# Side-chain swaps in a nanobody against a cytoplasmic protein

The nanobody covers a mostly helical surface on its target, a cytoplasmic protein, where leucines and isoleucines lie among charged and polar side chains.

Target sequence: MEINPDREKLIELAHYRMPFGKYKGRYLVDLPEPYLVWFQQKGFPDGKLGDLLRSMLEIKTNSLESIIRKIQKHFPKETR

Starting nanobody (VHH): QVQLVESGGGSVQAGGSLRLSCAASGSIPRSYILGWFRQAPGKEREGVAALILGLDLEYYANSVKGRFTVSLDNAKNTVYLQMNSLKPEDTALYYCAAFRFRSGTSYSSGLSAYWGQGTQVTVSA

Modelled complex:
């Protein structure tokens, strides 16, 4: 079975936690939209986190938040 | 790039049914989220139903569960929304939309979002 890279990206986006700052430990979908807008204004971090934050702002502005929460519920956090 | 054309909107009495269609150009990769959104006057646009193709999941808003069904006909590249037991509260402009993350070796900025022009659904009491 071929692995779908976009599947992994969606699941990861849905479960990624903010690694620092005022909302450290929150799922990105749980970040307030004004906080994401603040990153847009000041500059997103470089690398993976910045890309995920950009994606989450797009999620919120395109009314997709409920779909992300559906993904969270159906694919609970992976065990390590 | 994907182009979306909605059809099937119209007027119906409460309790009636309508089937909306959304024809998509080209093939539909499994990386897409395909869905129906609606916007009533004075309200924010809301998600109604969607297929999350890469995860084999369906999403439905609580207000439509049990009444609406989203489906995909792969042969016709067409997404449907079957709307049963319609209520006046379902009156809205209904949009078909497709979303995917931009691909590559890293996350690129943003989603690619493709929206149709919308089709009006009016449900009279």
């Amino acid at each position: 079975m071929e692995i779908n890279p976009d599947r992994e990206k969606l699941i990861e986006l849905a479960h990624y936690r903010m690694p620092f700052g005022k909302y450290k430990g929150r799922y990105l979908v749980d970040l307030p939209e004004p906080y994401l807008v603040w990153f847009q204004q000041k500059g997103f971090p470089d690398g993976k986190l910045g890309d995920l934050l950009r994606s989450m702002l797009e999620i919120k502005t395109n009314s997709l938040e409920s779909i992300i929460r559906k993904i969270q519920k159906h694919f609970p956090k992976e065990t390590r | 790039q994907v182009q979306l054309v909605e059809s099937g909107g119209g007027s119906v009495q409460a309790g009636g049914s309508l089937r909306l269609s959304c024809a998509a150009s080209g093939s539909i990769p499994r990386s897409y989220i395909l869905g129906w959104f609606r916007q009533a006057p004075g309200k924010e646009r809301e998600g109604v139903a969607a297929l999350i193709l890469g995860l084999d999941l369906e999403y439905y808003a609580n207000s439509v569960k049990g009444r609406f069904t989203v489906s995909l006909d792969n042969a016709k590249n067409t997404v449907y929304l079957q709307m049963n037991s319609l209520k006046p509260e379902d009156t809205a402009l209904y949009y078909c939309a497709a979303f995917r993350f931009r691909s590559g070796t890293s996350y690129s900025s943003g989603l690619s979002a493709y929206w149709g022009q919308g089709t009006q659904v009016t449900v009279s009491a």

Residues are numbered sequentially along each chain, without an antibody numbering scheme. All structures, and all verdicts on whether a swap strengthens, weakens or maintains binding, come from computation rather than measurement. Each mutant is built on, and compared with, the current lead, which is initially the starting nanobody.

## L57->P

This CDR2 swap is predicted to impair binding severely. Binder L57 lies against target I71, H74 and F75, whereas the proline mutant cannot be placed reliably on the target. Proline shortens the side chain's reach and removes a backbone NH, so it may disturb both the contact and the shape of CDR2.

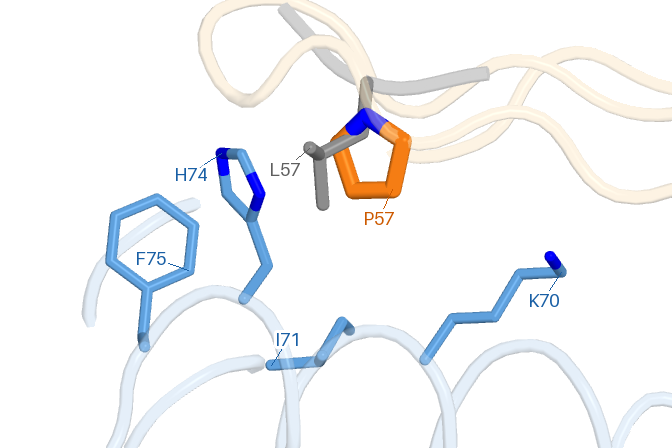
L57->P near target K70, I71, H74 and F75, with the old side chain gray, the new one orange and target residues blue. Dashes in these pictures mark polar contacts in a single prediction; the description keeps to bonds found in a majority of the models.

## R30->S, G54->M, Y107->K and S112->T

With these swaps the modelled interaction gets stronger, and the mutant becomes the current lead. In CDR2, G54 only grazes the target, but M54 reaches target D6, R7 and L10 and forms a backbone hydrogen bond with R7. In CDR3, Y107 gives up its contacts, including a hydrogen bond to target E12, while K107 makes a backbone hydrogen bond with target R54. Binder positions 30 and 112 remain peripheral. Methionine filling space beside a hydrophobic residue is a plausible source of the gain, although its effect is not isolated.

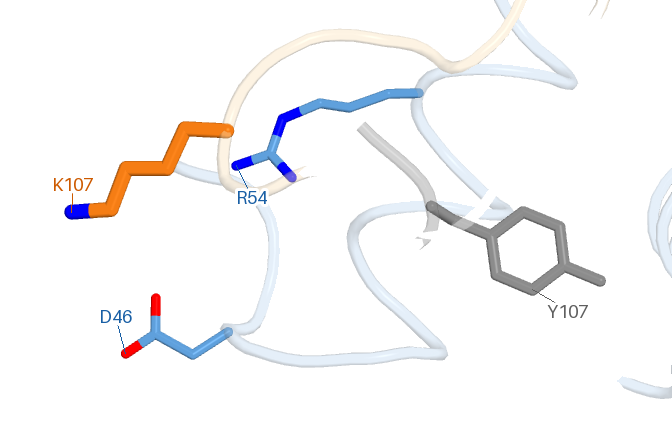
Y107->K with target D46 and R54, the old binder laid onto the new pose.

## L34->V, G104->S and T105->S

These swaps are predicted to improve binding, and all are carried forward. Binder position 34 has no lasting target contact before or after, and CDR3 positions 104 and 105 lose a faint touch on target D51. Binder I33 regains contact with target I67. A subtle repositioning of the loops is possible, but the swapped residues' own contacts do not explain the gain.

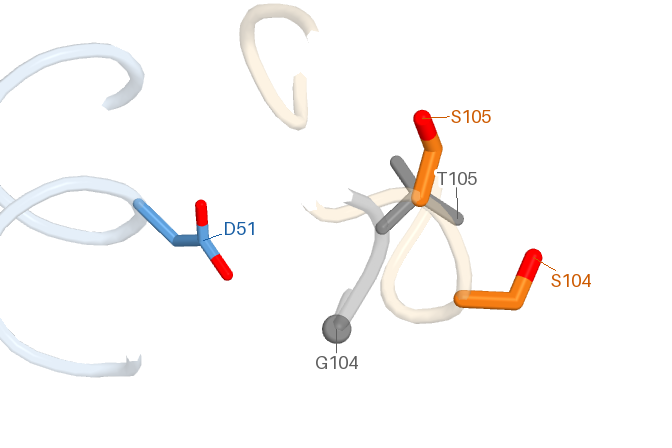
G104->S and T105->S with target D51.

## S31->Y, F99->S and S105->D

The modelled interaction gets much weaker. Binder F99 in CDR3 rests against target N62 and L64, whereas serine scarcely reaches L64. Y31 only brushes target N4, and D105 makes no stable contact. Binder A113 now meets target N62, but binder I52 leaves target I71. Lost hydrophobic cover at L64 may contribute, though the other swaps could share the cost.

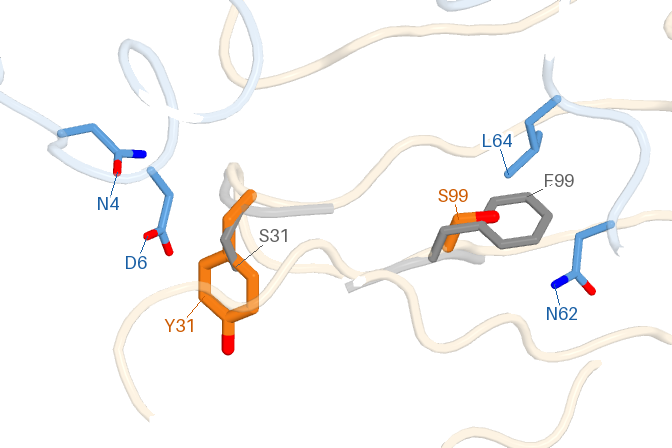
F99->S and S31->Y with target N4, D6, N62 and L64.

## L57->Y, F99->Y and S108->N

This mutant is predicted to impair binding. Binder Y99 keeps target L64, reaches I59 and hydrogen-bonds to target E58, while binder L111 loses its hold on those last two residues. Binder Y57 touches target H74 and F75 but gives up the leucine's contacts with K70 and I71. N108 is clear of the target, and binder K107 comes close to the likewise positive target R54. The new hydrogen bond may not repay the displaced packing and charge repulsion.

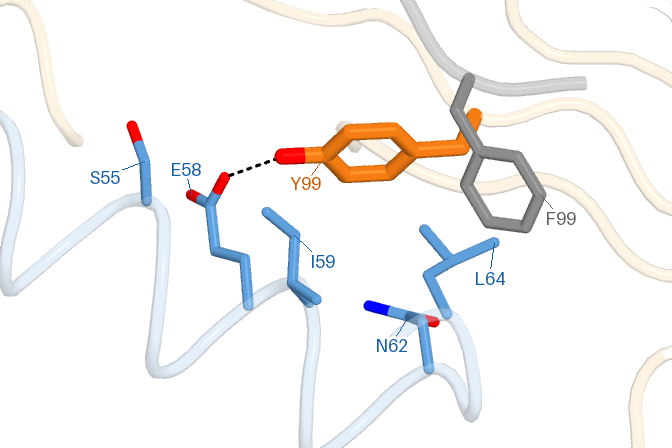
F99->Y with target S55, E58, I59, N62 and L64.

## F99->V

Predicted binding is essentially unchanged, and the current lead is kept. Valine still touches target L64 but not N62, which binder A113 picks up, and framework F37 loses target S63. An aromatic ring is therefore apparently not essential at binder position 99.

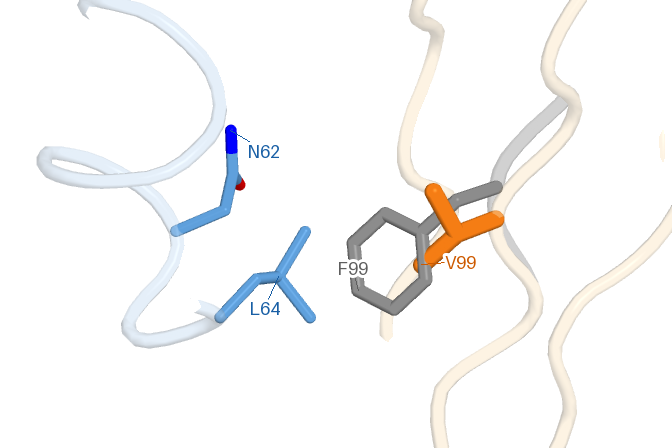
F99->V with target N62 and L64.

## F101->H, S103->Q and S109->D

Together these CDR3 swaps make the modelled interaction far weaker. Binder F101 spans target K9, L10 and L13, but the more polar histidine retains only K9. Q103 loses the serine's backbone hydrogen bond to target D6. Binder S109 sits against target R54 and E58, whereas D109 hardly meets R54 despite their opposite charges. Uncovering the two leucines is a likely cost, but all three positions lose contacts.

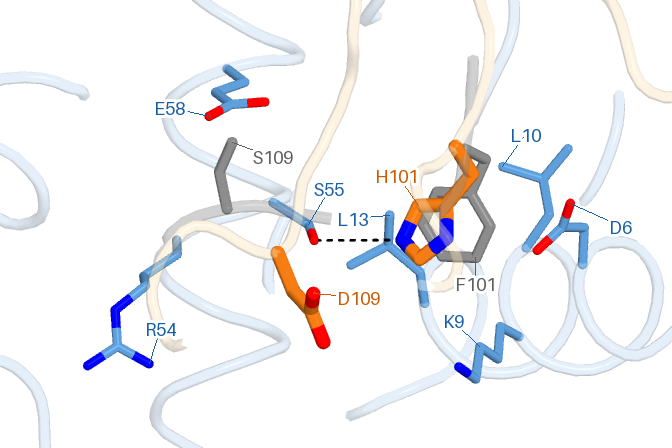
F101->H and S109->D with target D6, K9, L10, L13, R54, S55 and E58.

## A50->K, Y59->W, S103->A and S106->K

The combination is predicted to impair binding. Binder K50 reaches much further than alanine, touching target L64 and I67 and hydrogen-bonding to S66 and the S63 backbone. Meanwhile, framework F37 loses target S63 and L64, and framework R45 loses its hydrogen bond to S63. W59 keeps contact with target S66 but lacks the tyrosine's hydrogen bond and its reach to I67 and K70. A103 preserves the serine's contacts, and K106 stays off the target. The larger side chains may displace more than they add.

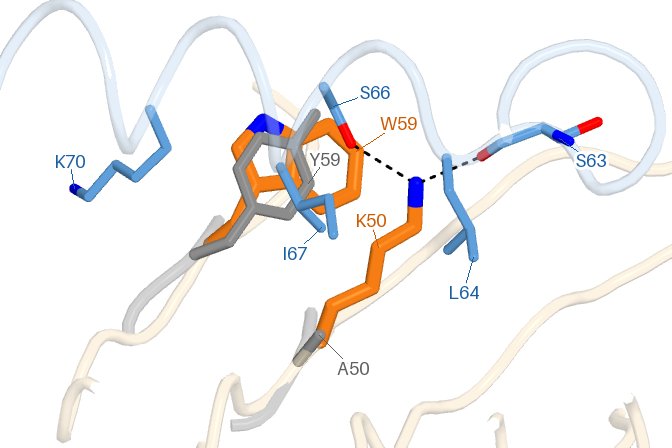
A50->K and Y59->W with target S63, L64, S66, I67 and K70.

## S30->T, Y59->F and G110->S

The modelled interaction stays about as strong, and these swaps are not adopted. Binder F59 loses the hydrogen bond to target S66, yet its ring still lies along S66, I67 and K70. S110 adds a hydrogen bond to target S55, and T30 makes no lasting contact. The ring at position 59 seems to matter more than its hydroxyl, although S110 could be compensating.

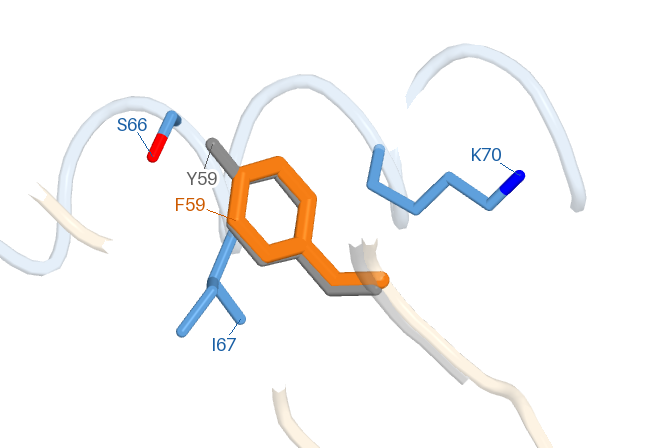
Y59->F with target S66, I67 and K70.

## M54->R, L57->E, F101->Y and S109->H

A large loss of binding is predicted, and no dependable arrangement of the complex emerges. The swaps put charges at binder positions 54 and 57, which cover target L10 and I71, add a hydroxyl to the ring beside target L13, and enlarge the residue next to target R54. Burying polar groups against hydrophobic surface is generally costly, but no single swap can be blamed.

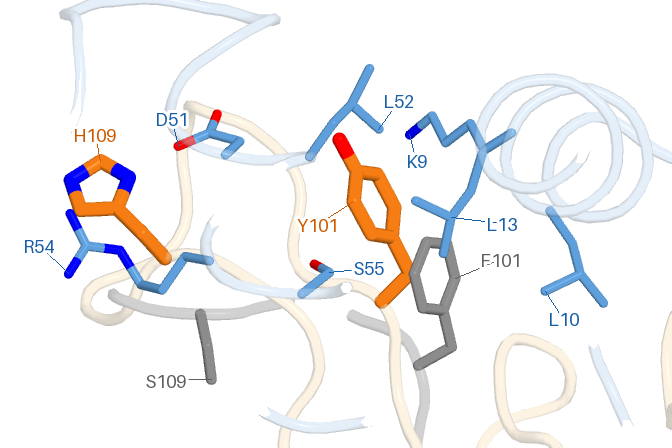
F101->Y and S109->H with target K9, L10, L13, D51, L52, R54 and S55.

## Y59->P

Proline here makes the modelled interaction much weaker. It touches only target K70, abandoning S66 and I67. Binder I33 and I52 also lose target I67 and I71, respectively, and binder K65 approaches the like-charged target K70. Such widespread changes suggest that removing the ring and constraining the backbone shifts the nanobody along this helix.

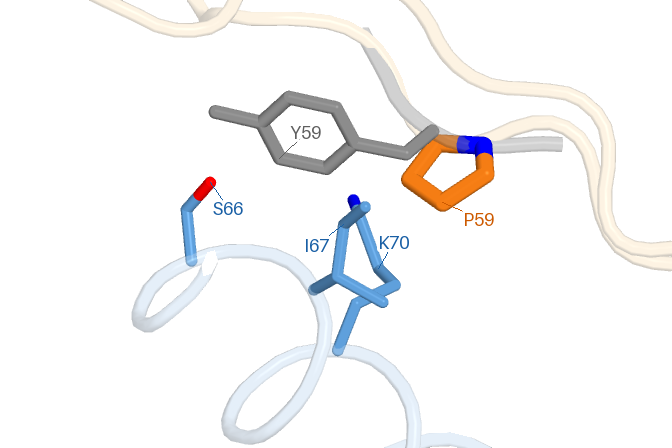
Y59->P with target S66, I67 and K70.

## L57->Q, E58->W, F99->M and G110->L

These swaps are predicted to impair binding greatly. Binder Q57 hydrogen-bonds to target H74 but leaves K70 and I71, and binder I52 loses I71 too. M99 holds target L64 without N62. W58 gains a backbone hydrogen bond with target K70, and L110 reaches target K9 and D51. These added contacts at polar residues may be a poor exchange for cover over I71.

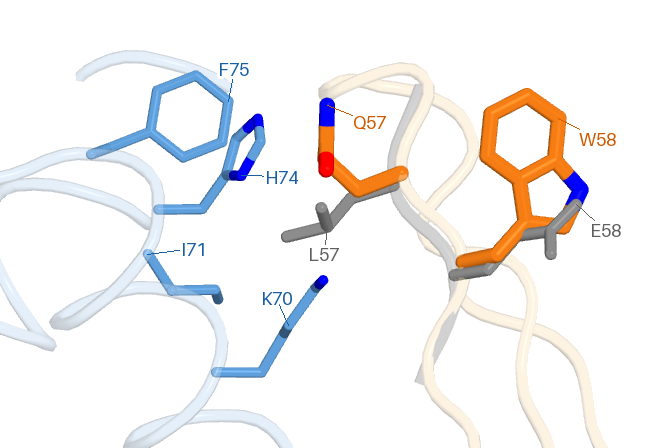
L57->Q and E58->W with target K70, I71, H74 and F75.

## I33->S

The modelled interaction gets weaker with this CDR1 swap. Isoleucine touches target I67, whereas the small, polar serine makes no persistent contact. Binder F99 moves onto I67, but binder I52 and M54 lose target I71 and L10, respectively. I33 thus appears to support its neighbours as well as providing hydrophobic surface.

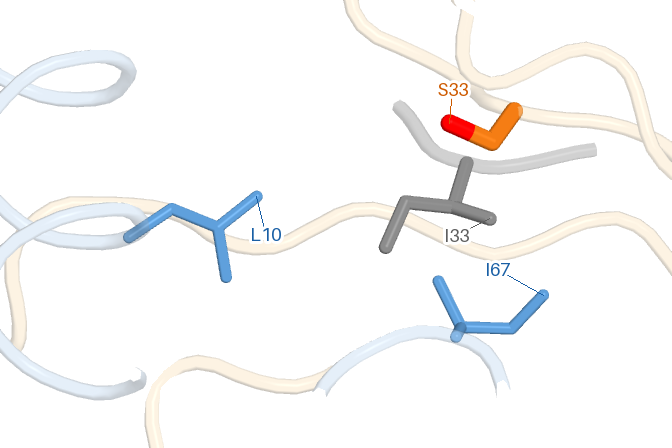
I33->S with target L10 and I67.

## F101->I

This swap is predicted to impair binding. Isoleucine retains target L10 but misses K9 and L13, and a new backbone hydrogen bond between binder L111 and target E58 does not make up the difference. Hydrophobicity alone seems insufficient: this site probably suits a broad ring that is also nonpolar.

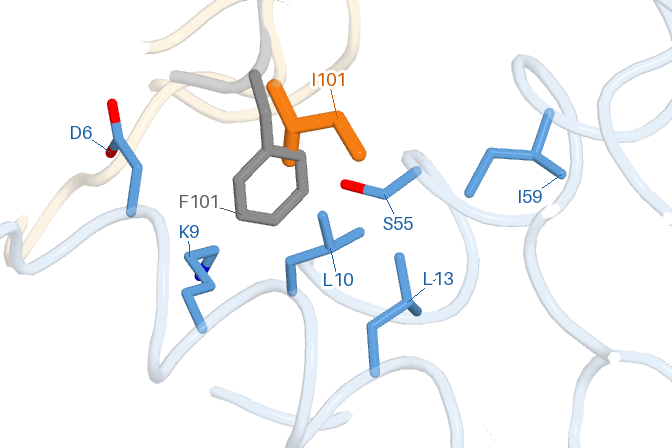
F101->I with target D6, K9, L10, L13, S55 and I59.

## F99->L

With leucine, the modelled interaction gets far weaker. Like valine, it keeps target L64 and loses N62, so its own contacts do not explain why it fares so much worse. Here binder I52 also leaves target I71, and binder R45 loses its hydrogen bond to target S63, while binder I33 and L57 gain target L10 and F75. Leucine's shape may seat the nanobody less favorably.

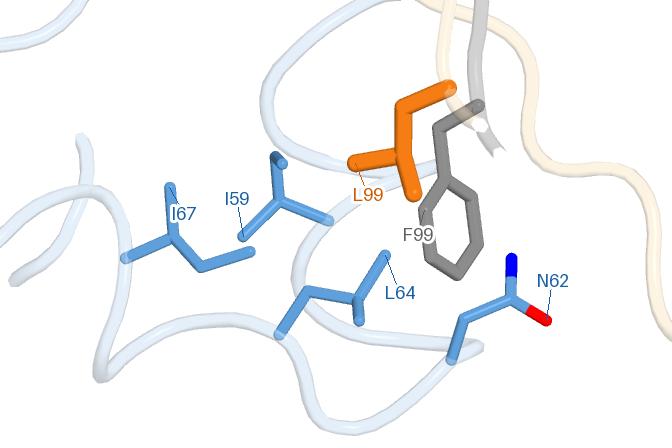
F99->L with target I59, N62, L64 and I67.

## P29->D

This CDR1 swap is predicted to improve binding and is retained. Neither residue contacts the target steadily, although binder F101 now also reaches target D6. Removing proline may let the loop settle differently, but the contacts offer no direct explanation.

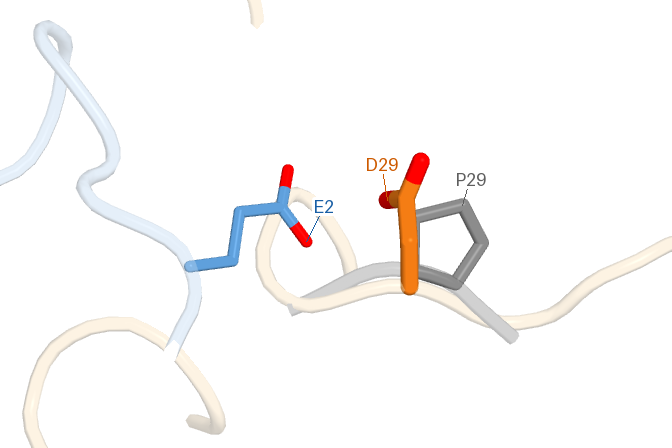
P29->D with target E2.

## The final design

The best design overall carries P29->D, R30->S, L34->V, G54->M, G104->S, T105->S, Y107->K and S112->T. Its predicted binding is much stronger than that of the start, and its interface is modelled with confidence.

Final nanobody: QVQLVESGGGSVQAGGSLRLSCAASGSIDSSYIVGWFRQAPGKEREGVAALILMLDLEYYANSVKGRFTVSLDNAKNTVYLQMNSLKPEDTALYYCAAFRFRSSSSKSSGLTAYWGQGTQVTVSA

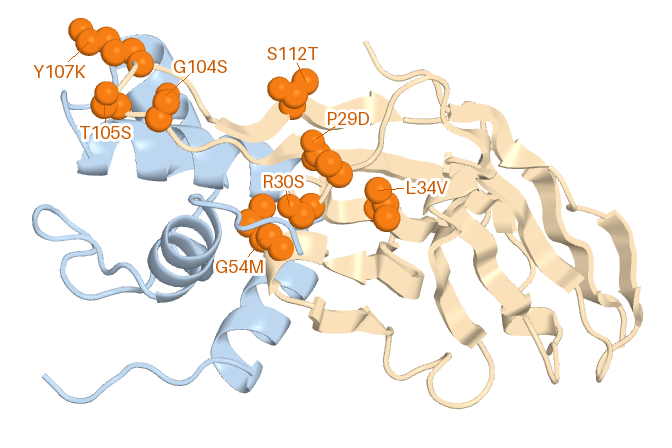
The whole final complex, with the target pale blue, the binder pale orange and side chains that differ from the start as orange spheres.

## What this target wants from a binder

The predictions favor continuous hydrophobic cover of target L10, L13, L64, I67 and I71. Binder I33, I52, L55 and L57 supply aliphatic side chains, and M54, introduced alongside other swaps, extends the cover to target D6, R7 and L10. Contact between binder I52 and target I71 is lost repeatedly in mutants predicted to bind more weakly.

Phenylalanine is favored at binder position 101, across target K9, L10 and L13. Position 59 appears to suit tyrosine or phenylalanine along target S66, I67 and K70. Position 99, beside target L64, is sensitive to shape, accepting phenylalanine or valine but not leucine. Hydrogen bonds from binder S30, S103 and W115 to target N4, D6 and N62, respectively, border this core.

The models argue against proline at binder positions 57 and 59 and against shrinking I33 or F101. Less certainly, since those swaps came in groups, they disfavor polar replacements for L57 and a long, charged side chain at position 50. New hydrogen bonds do not appear to be worth displacing existing hydrophobic contacts.